# Designing a minibinder against RNA polymerase subunit omega

The target was DNA-directed RNA polymerase subunit omega from Bacillales.

Target sequence: MMLEPSIDSLQKRIKSKYSLVTLSARRARQLSETNQPLVEKSKSHKFVGMALEEIEAGKLYIEN

Starting binder: SLSPAEEAAIKMPILQIAILAVIKMPDKYLRKHSEKEMNKVVDNFFKKAKKKFKKGETEEKGLILLFYALVNKARAKKGLAPVPPP

Structure prediction before any mutation:
């Protein structure tokens, strides 16, 4: 059973590794300030894991 | 060299470390580079971090500093000051 998103599944959402890294970092910073994750019941208190879960769930996207 | 299964197993830790490194960087330091330039930096980070994992050098702080060093190398090519250390 997969407990965390794979990089392959994340890259189905976001093809550029740089964009994946920067979107995740920006979201993780936002989560640390607001503590309002878009994906409920996250296993991790680490905001990086929460951001990656949101990306895999399709709740974040690149505006470009 | 790593098998495909071994490469898959280390990619997520490496990705997470790159994200942690960027969290500590103000956005202004990254906006000076094109997406193409930064994709090269990130690809190079994955390549070098993979080599460190093969050697058992997997300490998070050391790998964050590696990411900073690669960003600072790209910044130096543009005559920009280094990003302050984390």
């Amino acid at each position: 059973m997969m407990l965390e998103p794979s990089i392959d599944s994340l890259q189905k959402r976001i093809k550029s590794k740089y964009s994946l890294v920067t979107l995740s970092a920006r979201r993780a910073r936002q989560l640390s300030e607001t503590n309002q994750p878009l994906v409920e019941k996250s296993k991790s208190h680490k905001f990086v894991g929460m951001a990656l879960e949101e990306i895999e769930a399709g709740k974040l996207y690149i505006e470009n | 060299s790593l098998s495909p299964a071994e490469e898959a197993a280390i990619k997520m830790p490496i990705l997470q470390i790159a994200i942690l490194a960027v969290i500590k960087m103000p956005d202004k330091y990254l906006r000076k580079h094109s997406e193409k330039e930064m994709n090269k930096v990130v690809d190079n980070f994955f390549k070098k971090a993979k080599k460190k994992f093969k050697k058992g050098e997997t300490e998070e702080k050391g790998l964050i500093l590696l990411f900073y060093a690669l960003v600072n190398k790209a910044r130096a090519k543009k005559g920009l000051a280094p990003v302050p250390p984390p």

All structures and effects came from predicting and comparing interfaces by computer, and none was measured.

## I19Y/N39V/V42Y

The first variant, I19Y/N39V/V42Y, was less likely to bind than the starting design, by the model. In binder helix 1, I19 had nestled among target V21, S24, A25, V48 and L52. In helix 3, N39 had hydrogen-bonded to target S16 and the Y18 backbone, while V42 lay against target K17 and Y18. Valine cannot form side-chain hydrogen bonds, and tyrosines need extra room, but the variant could not be placed reliably, so the cause stayed uncertain. The starting sequence remained the working design.

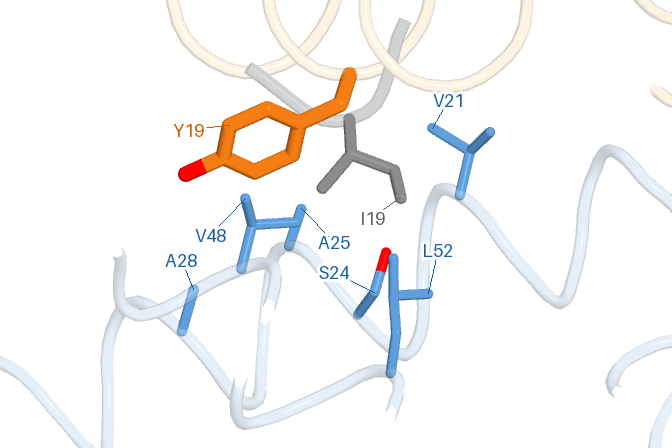
I19Y beside target V21, S24, A25, V48 and L52, with the old side chain gray, the new one orange and target residues blue. Here and below, any dashes link polar atoms that lie close in one sampled model; the text follows the consensus of the predictions, so the two can differ.

## L20F

L20F left predicted binding about the same. In helix 1, binder L20 had touched target V48, and phenylalanine also reached S44 and H45, while binder I23 stopped resting against target R29. The wider contact brought no net benefit, and leucine stayed.

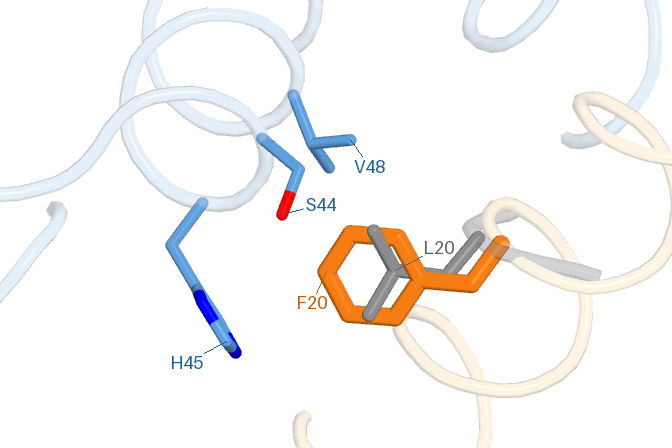
L20F with target S44, H45 and V48.

## I19Y

With I19Y alone, the modelled interaction got weaker. Isoleucine had fitted a mostly nonpolar patch around target V21, A25, V48 and L52. The variant's position was uncertain, but a large ring with a polar tip may fit that patch poorly. The swap was dropped.

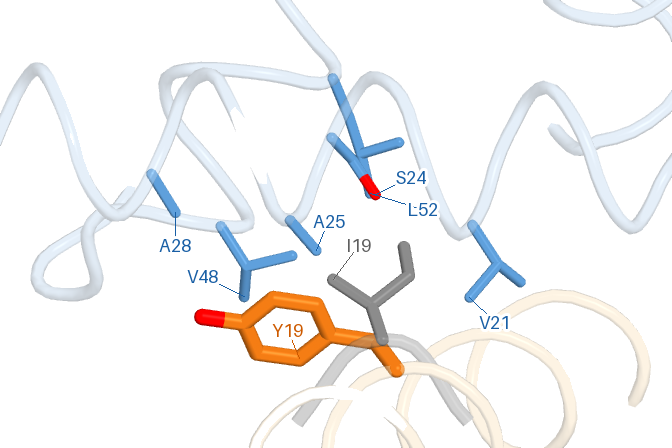
I19Y among target V21, S24, A25, A28, V48 and L52.

## L15K/A18S/F46I

The calculation disfavored L15K/A18S/F46I, and it was set aside. In helix 1, binder L15 had contacted target L20 and L52, and A18 had met target V21. From helix 3, F46 had reached target I7 and K17. Putting a charge and a hydroxyl against nonpolar surface was plausibly costly, though with three swaps and no dependable structure, none could be singled out.

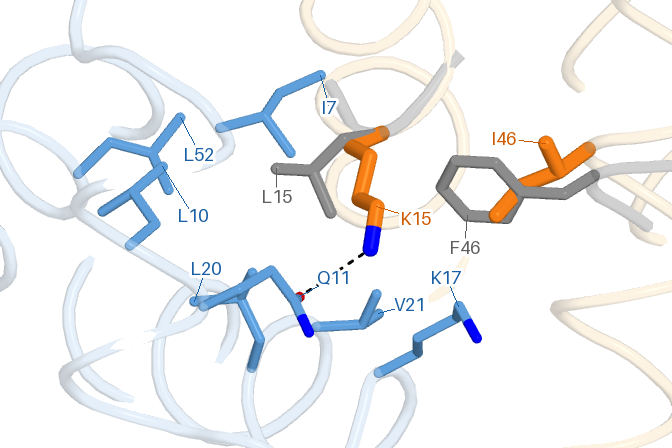
L15K and F46I near target I7, K17, L20, V21 and L52.

## I19T/M25I

I19T/M25I was predicted to boost binding and became the working design. The smaller T19 retained contact with target S24, A25 and V48 but gave up V21 and L52. In a binder loop, M25 had only grazed target R29, whereas I25 made a backbone hydrogen bond to it. Binder I23 also lost its packing against R29. The branched isoleucine may have positioned the loop favorably, but neither swap was tested alone.

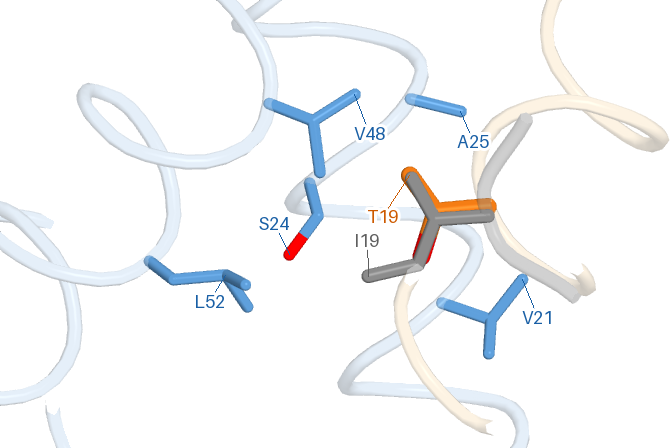
I19T beside target V21, S24, A25, V48 and L52.

## E35R

E35R made little difference to the modelled interaction and was not kept. Both glutamate and arginine at this helix 3 position hydrogen-bonded to target S19. A serine hydroxyl can donate or accept a hydrogen bond, which may explain why reversing the charge was tolerated.

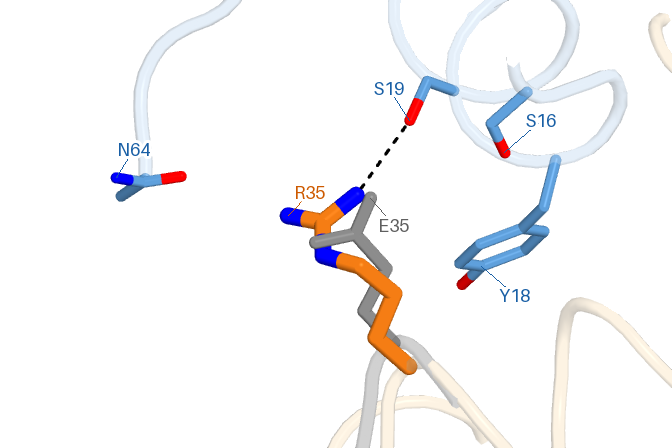
E35R near target S16, Y18 and S19.

## V22D

The V22D variant was expected to be a much weaker binder and was discarded. In helix 1, V22 had sat against target V21 and A25 and made a backbone hydrogen bond to target R29. No trustworthy arrangement emerged for aspartate. A likely difficulty was stripping water from its charged group to face two nonpolar side chains.

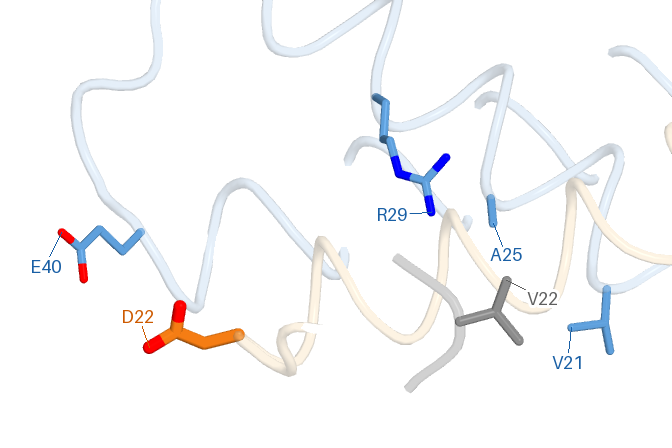
V22D laid onto the earlier design's pose, with target V21, A25, R29 and E40.

## L20W/E35W

L20W/E35W was predicted to diminish binding. In the working design, binder L20 now lay against target S44, H45 and V48, but W20 merely brushed S44. W35 kept the hydrogen bond to target S19 and added contact with S16 and Y18. Meanwhile, target R29 lost its backbone hydrogen bond from binder V22 and its salt bridge with binder D27. These losses may have outweighed the new packing, and neither tryptophan was kept.

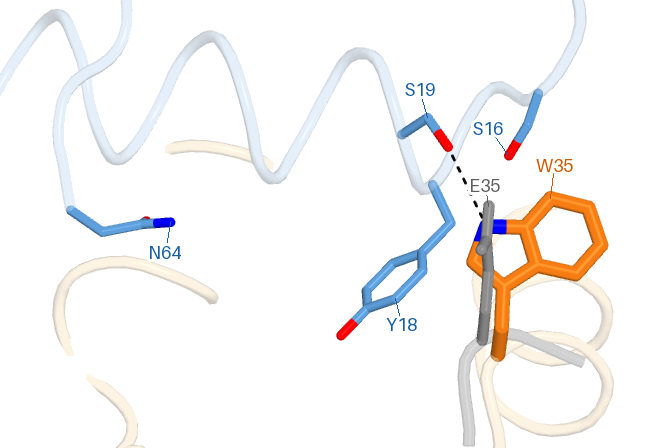
E35W alongside target S16, Y18 and S19.

## K11F/D27P

K11F/D27P was strongly disfavored by the calculation and went no further. In helix 1, F11 contacted target I7 as lysine had. In helix 2, proline removed D27's salt bridge to target R29. Binder M12 also traded target S6 for L52, and binder F46 lost target I7. Proline may have strained the backbone, or the new ring may have disturbed its neighbors, but the effects could not be separated.

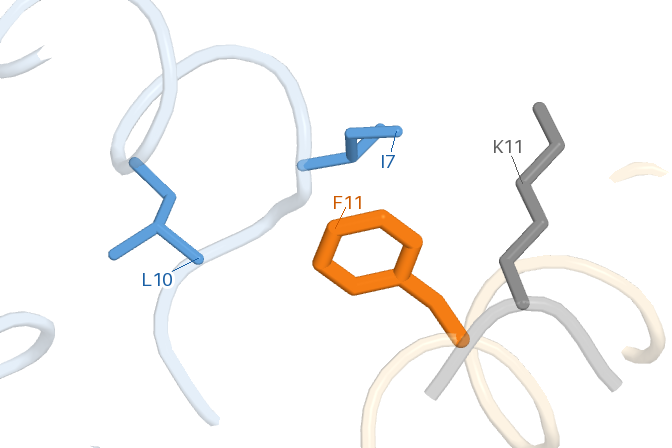
K11F next to target I7 and L10.

## I25D/L30W

With I25D/L30W, the modelled interaction got much weaker, so the working design stood. Loop residue I25 had supplied a backbone hydrogen bond to target R29, while L30 in helix 2 had scarcely reached target Y18. An aspartate near arginine and a ring near tyrosine can look attractive, yet the complex could not be modelled with confidence, leaving the loss unexplained.

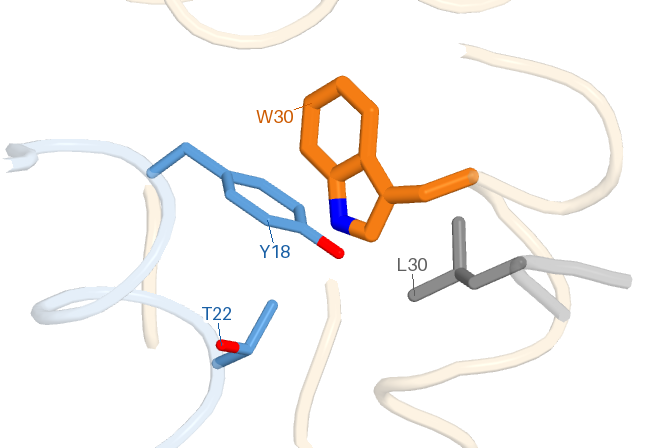
L30W with target Y18 and T22.

## M12L

M12L made the design more likely to bind, by the model, and was carried forward. In helix 1, methionine had contacted target P5 and S6. Leucine instead lay along M2, L3, E4 and P5 of the target's N-terminal loop, and binder P13 gained contact with target M1. The compact, branched side chain apparently gave that loop a better surface to settle on. Binder D27 lost its salt bridge to target R29, suggesting that this pairing was dispensable.

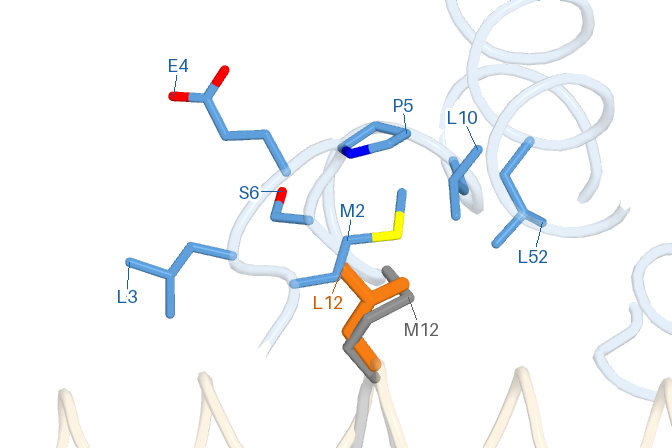
M12L beside target M2, L3, E4, P5 and S6.

## P13A/K50F/R75Q

The calculation favored P13A/K50F/R75Q, which became the working design. In helix 1, A13 made only faint contact with target M1, where proline had packed. Neither position 50 in helix 3 nor position 75 in helix 4 consistently touched the target, before or after. The contacts therefore did not explain the gain. Alanine generally suits a helix better than proline, so an effect on the binder's own fold was possible, but no swap could be credited individually.

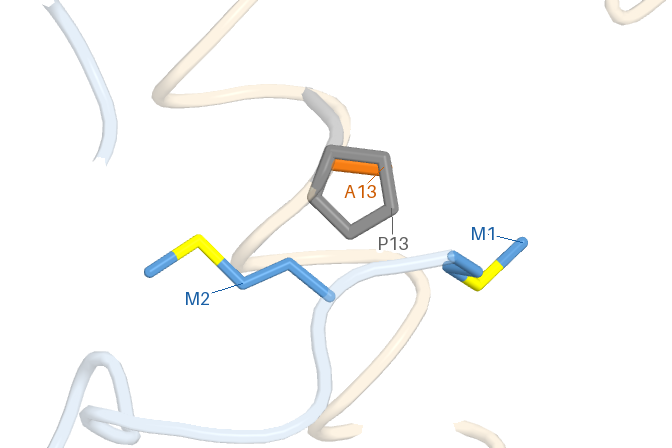
P13A near target M1 and M2.

## L12M

The reversal L12M was predicted to diminish binding sharply. Methionine returned to target P5 and S6, giving up M2, L3 and E4. Elsewhere, binder L20 gained target S44 and H45, and binder E60 hydrogen-bonded to H45, evidently without making up the difference. This supported the importance of the target's N-terminal loop, and L12 was retained.

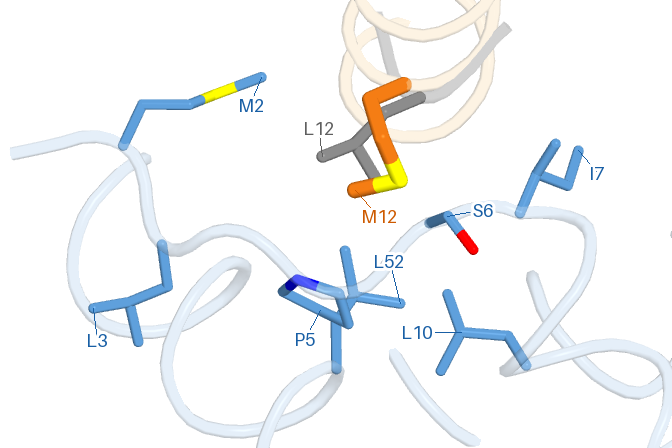
L12M with target M2, L3, P5 and S6.

## L12K

L12K made the design far less likely to bind, by the model. Lysine only skimmed target M2 through P5, the stretch that leucine had held closely, and binder V22 lost its backbone hydrogen bond to target R29. Lysine and methionine are both long and unbranched, so leucine's shape probably mattered as well as its nonpolar character. Leucine again stayed.

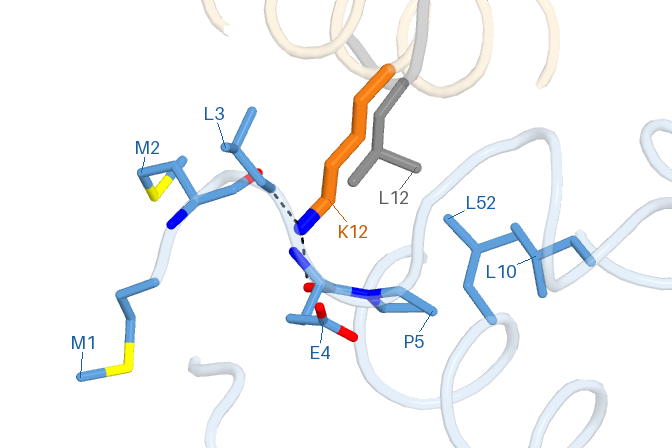
L12K alongside target M2, L3, E4 and P5.

## F46V

The F46V variant was expected to be a weaker binder and was not adopted. The ring had spanned target I7 and K17, whereas valine made no lasting contact with the target. Binder L15 also lost target L52, and binder A18 lost target V21. The large helix 3 side chain may thus have helped seat helix 1 too.

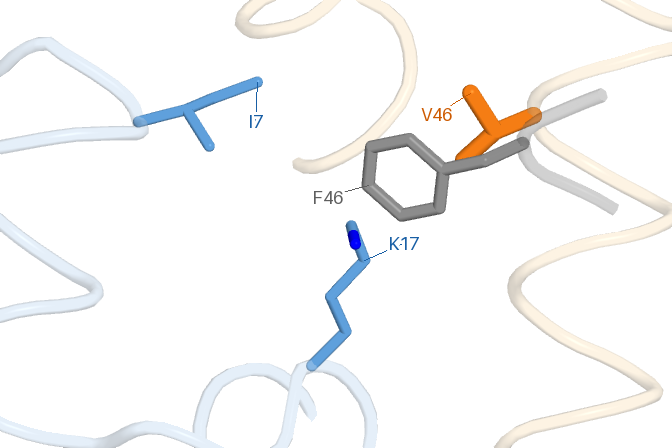
F46V near target I7 and K17.

## T19I/N39D/Q75L

T19I/N39D/Q75L left the modelled interaction essentially unchanged, and the working design stood. Binder I19 regained target V21 and L52. D39 kept the hydrogen bonds to target S16 and the Y18 backbone, adding packing against S16 and a bond to the K17 backbone. L75, like glutamine, had no steady partner on the target. Binder V22 lost its bond to target R29, so gains and losses may have cancelled.

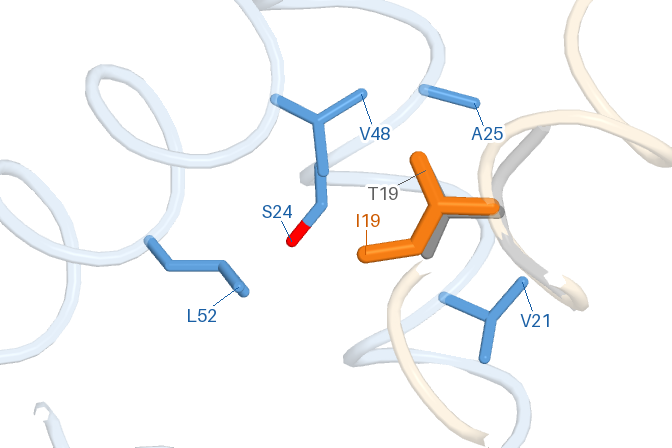
T19I among target V21, S24, A25, V48 and L52.

## I23Y

With I23Y, the modelled interaction got far weaker, and isoleucine was kept. In helix 1, tyrosine preserved the contact with target A25 and the backbone hydrogen bond to R29, and added packing against R29. However, neighboring binder V22 lost its own bond to that arginine. The ring may have crowded the site, but the same bond had vanished without net cost in T19I/N39D/Q75L, so the contacts did not fully explain so large a drop.

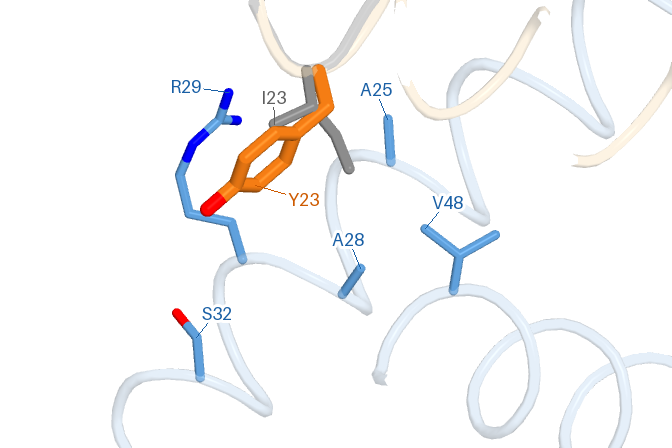
I23Y beside target A25, A28, R29, S32 and V48.

## The final design: M12L/P13A/I19T/M25I/K50F/R75Q

The best design combined I19T/M25I, M12L and P13A/K50F/R75Q. It was expected to be a much stronger binder than the start, and its interface was predicted with confidence.

Final sequence: SLSPAEEAAIKLAILQIATLAVIKIPDKYLRKHSEKEMNKVVDNFFKKAFKKFKKGETEEKGLILLFYALVNKAQAKKGLAPVPPP

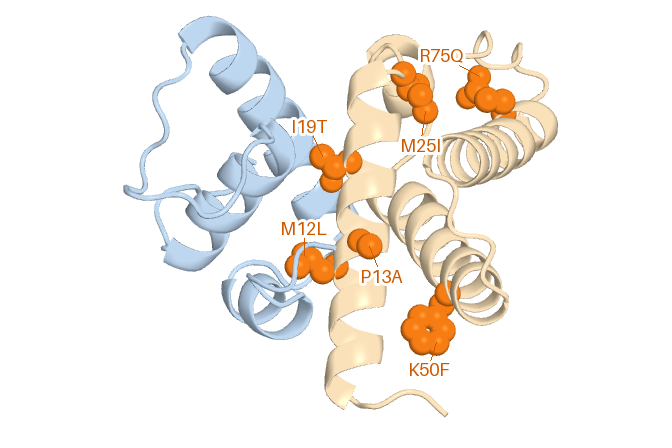
The whole final complex, with the target pale blue, the binder pale orange and side chains that differ from the start as orange spheres.

## What this target wants from a binder

The predictions favored a largely nonpolar face on binder helix 1. The clearest preference was leucine at position 12, against target M2 through P5, over methionine or lysine. Binder L15, A18, T19, V22 and I23 covered the helical surface around target V21, A25, V48 and L52. Compact side chains suited this region: threonine or isoleucine at 19, valine at 22 and isoleucine at 23, the last two also making backbone hydrogen bonds to target R29.

On helix 3, the calculation preferred phenylalanine to valine at 46, facing target I7 and K17. Binder M38 and V42 covered target Y18, while hydrogen-bonding side chains at 35 and 39 met target S19 and S16, with some apparent freedom in charge.

The predictions argued against tyrosine at binder position 19 or 23, aspartate at 22 and, less certainly, polar swaps at 15 and 18. Extra contacts alone, as with phenylalanine at 20, did not guarantee stronger predicted binding.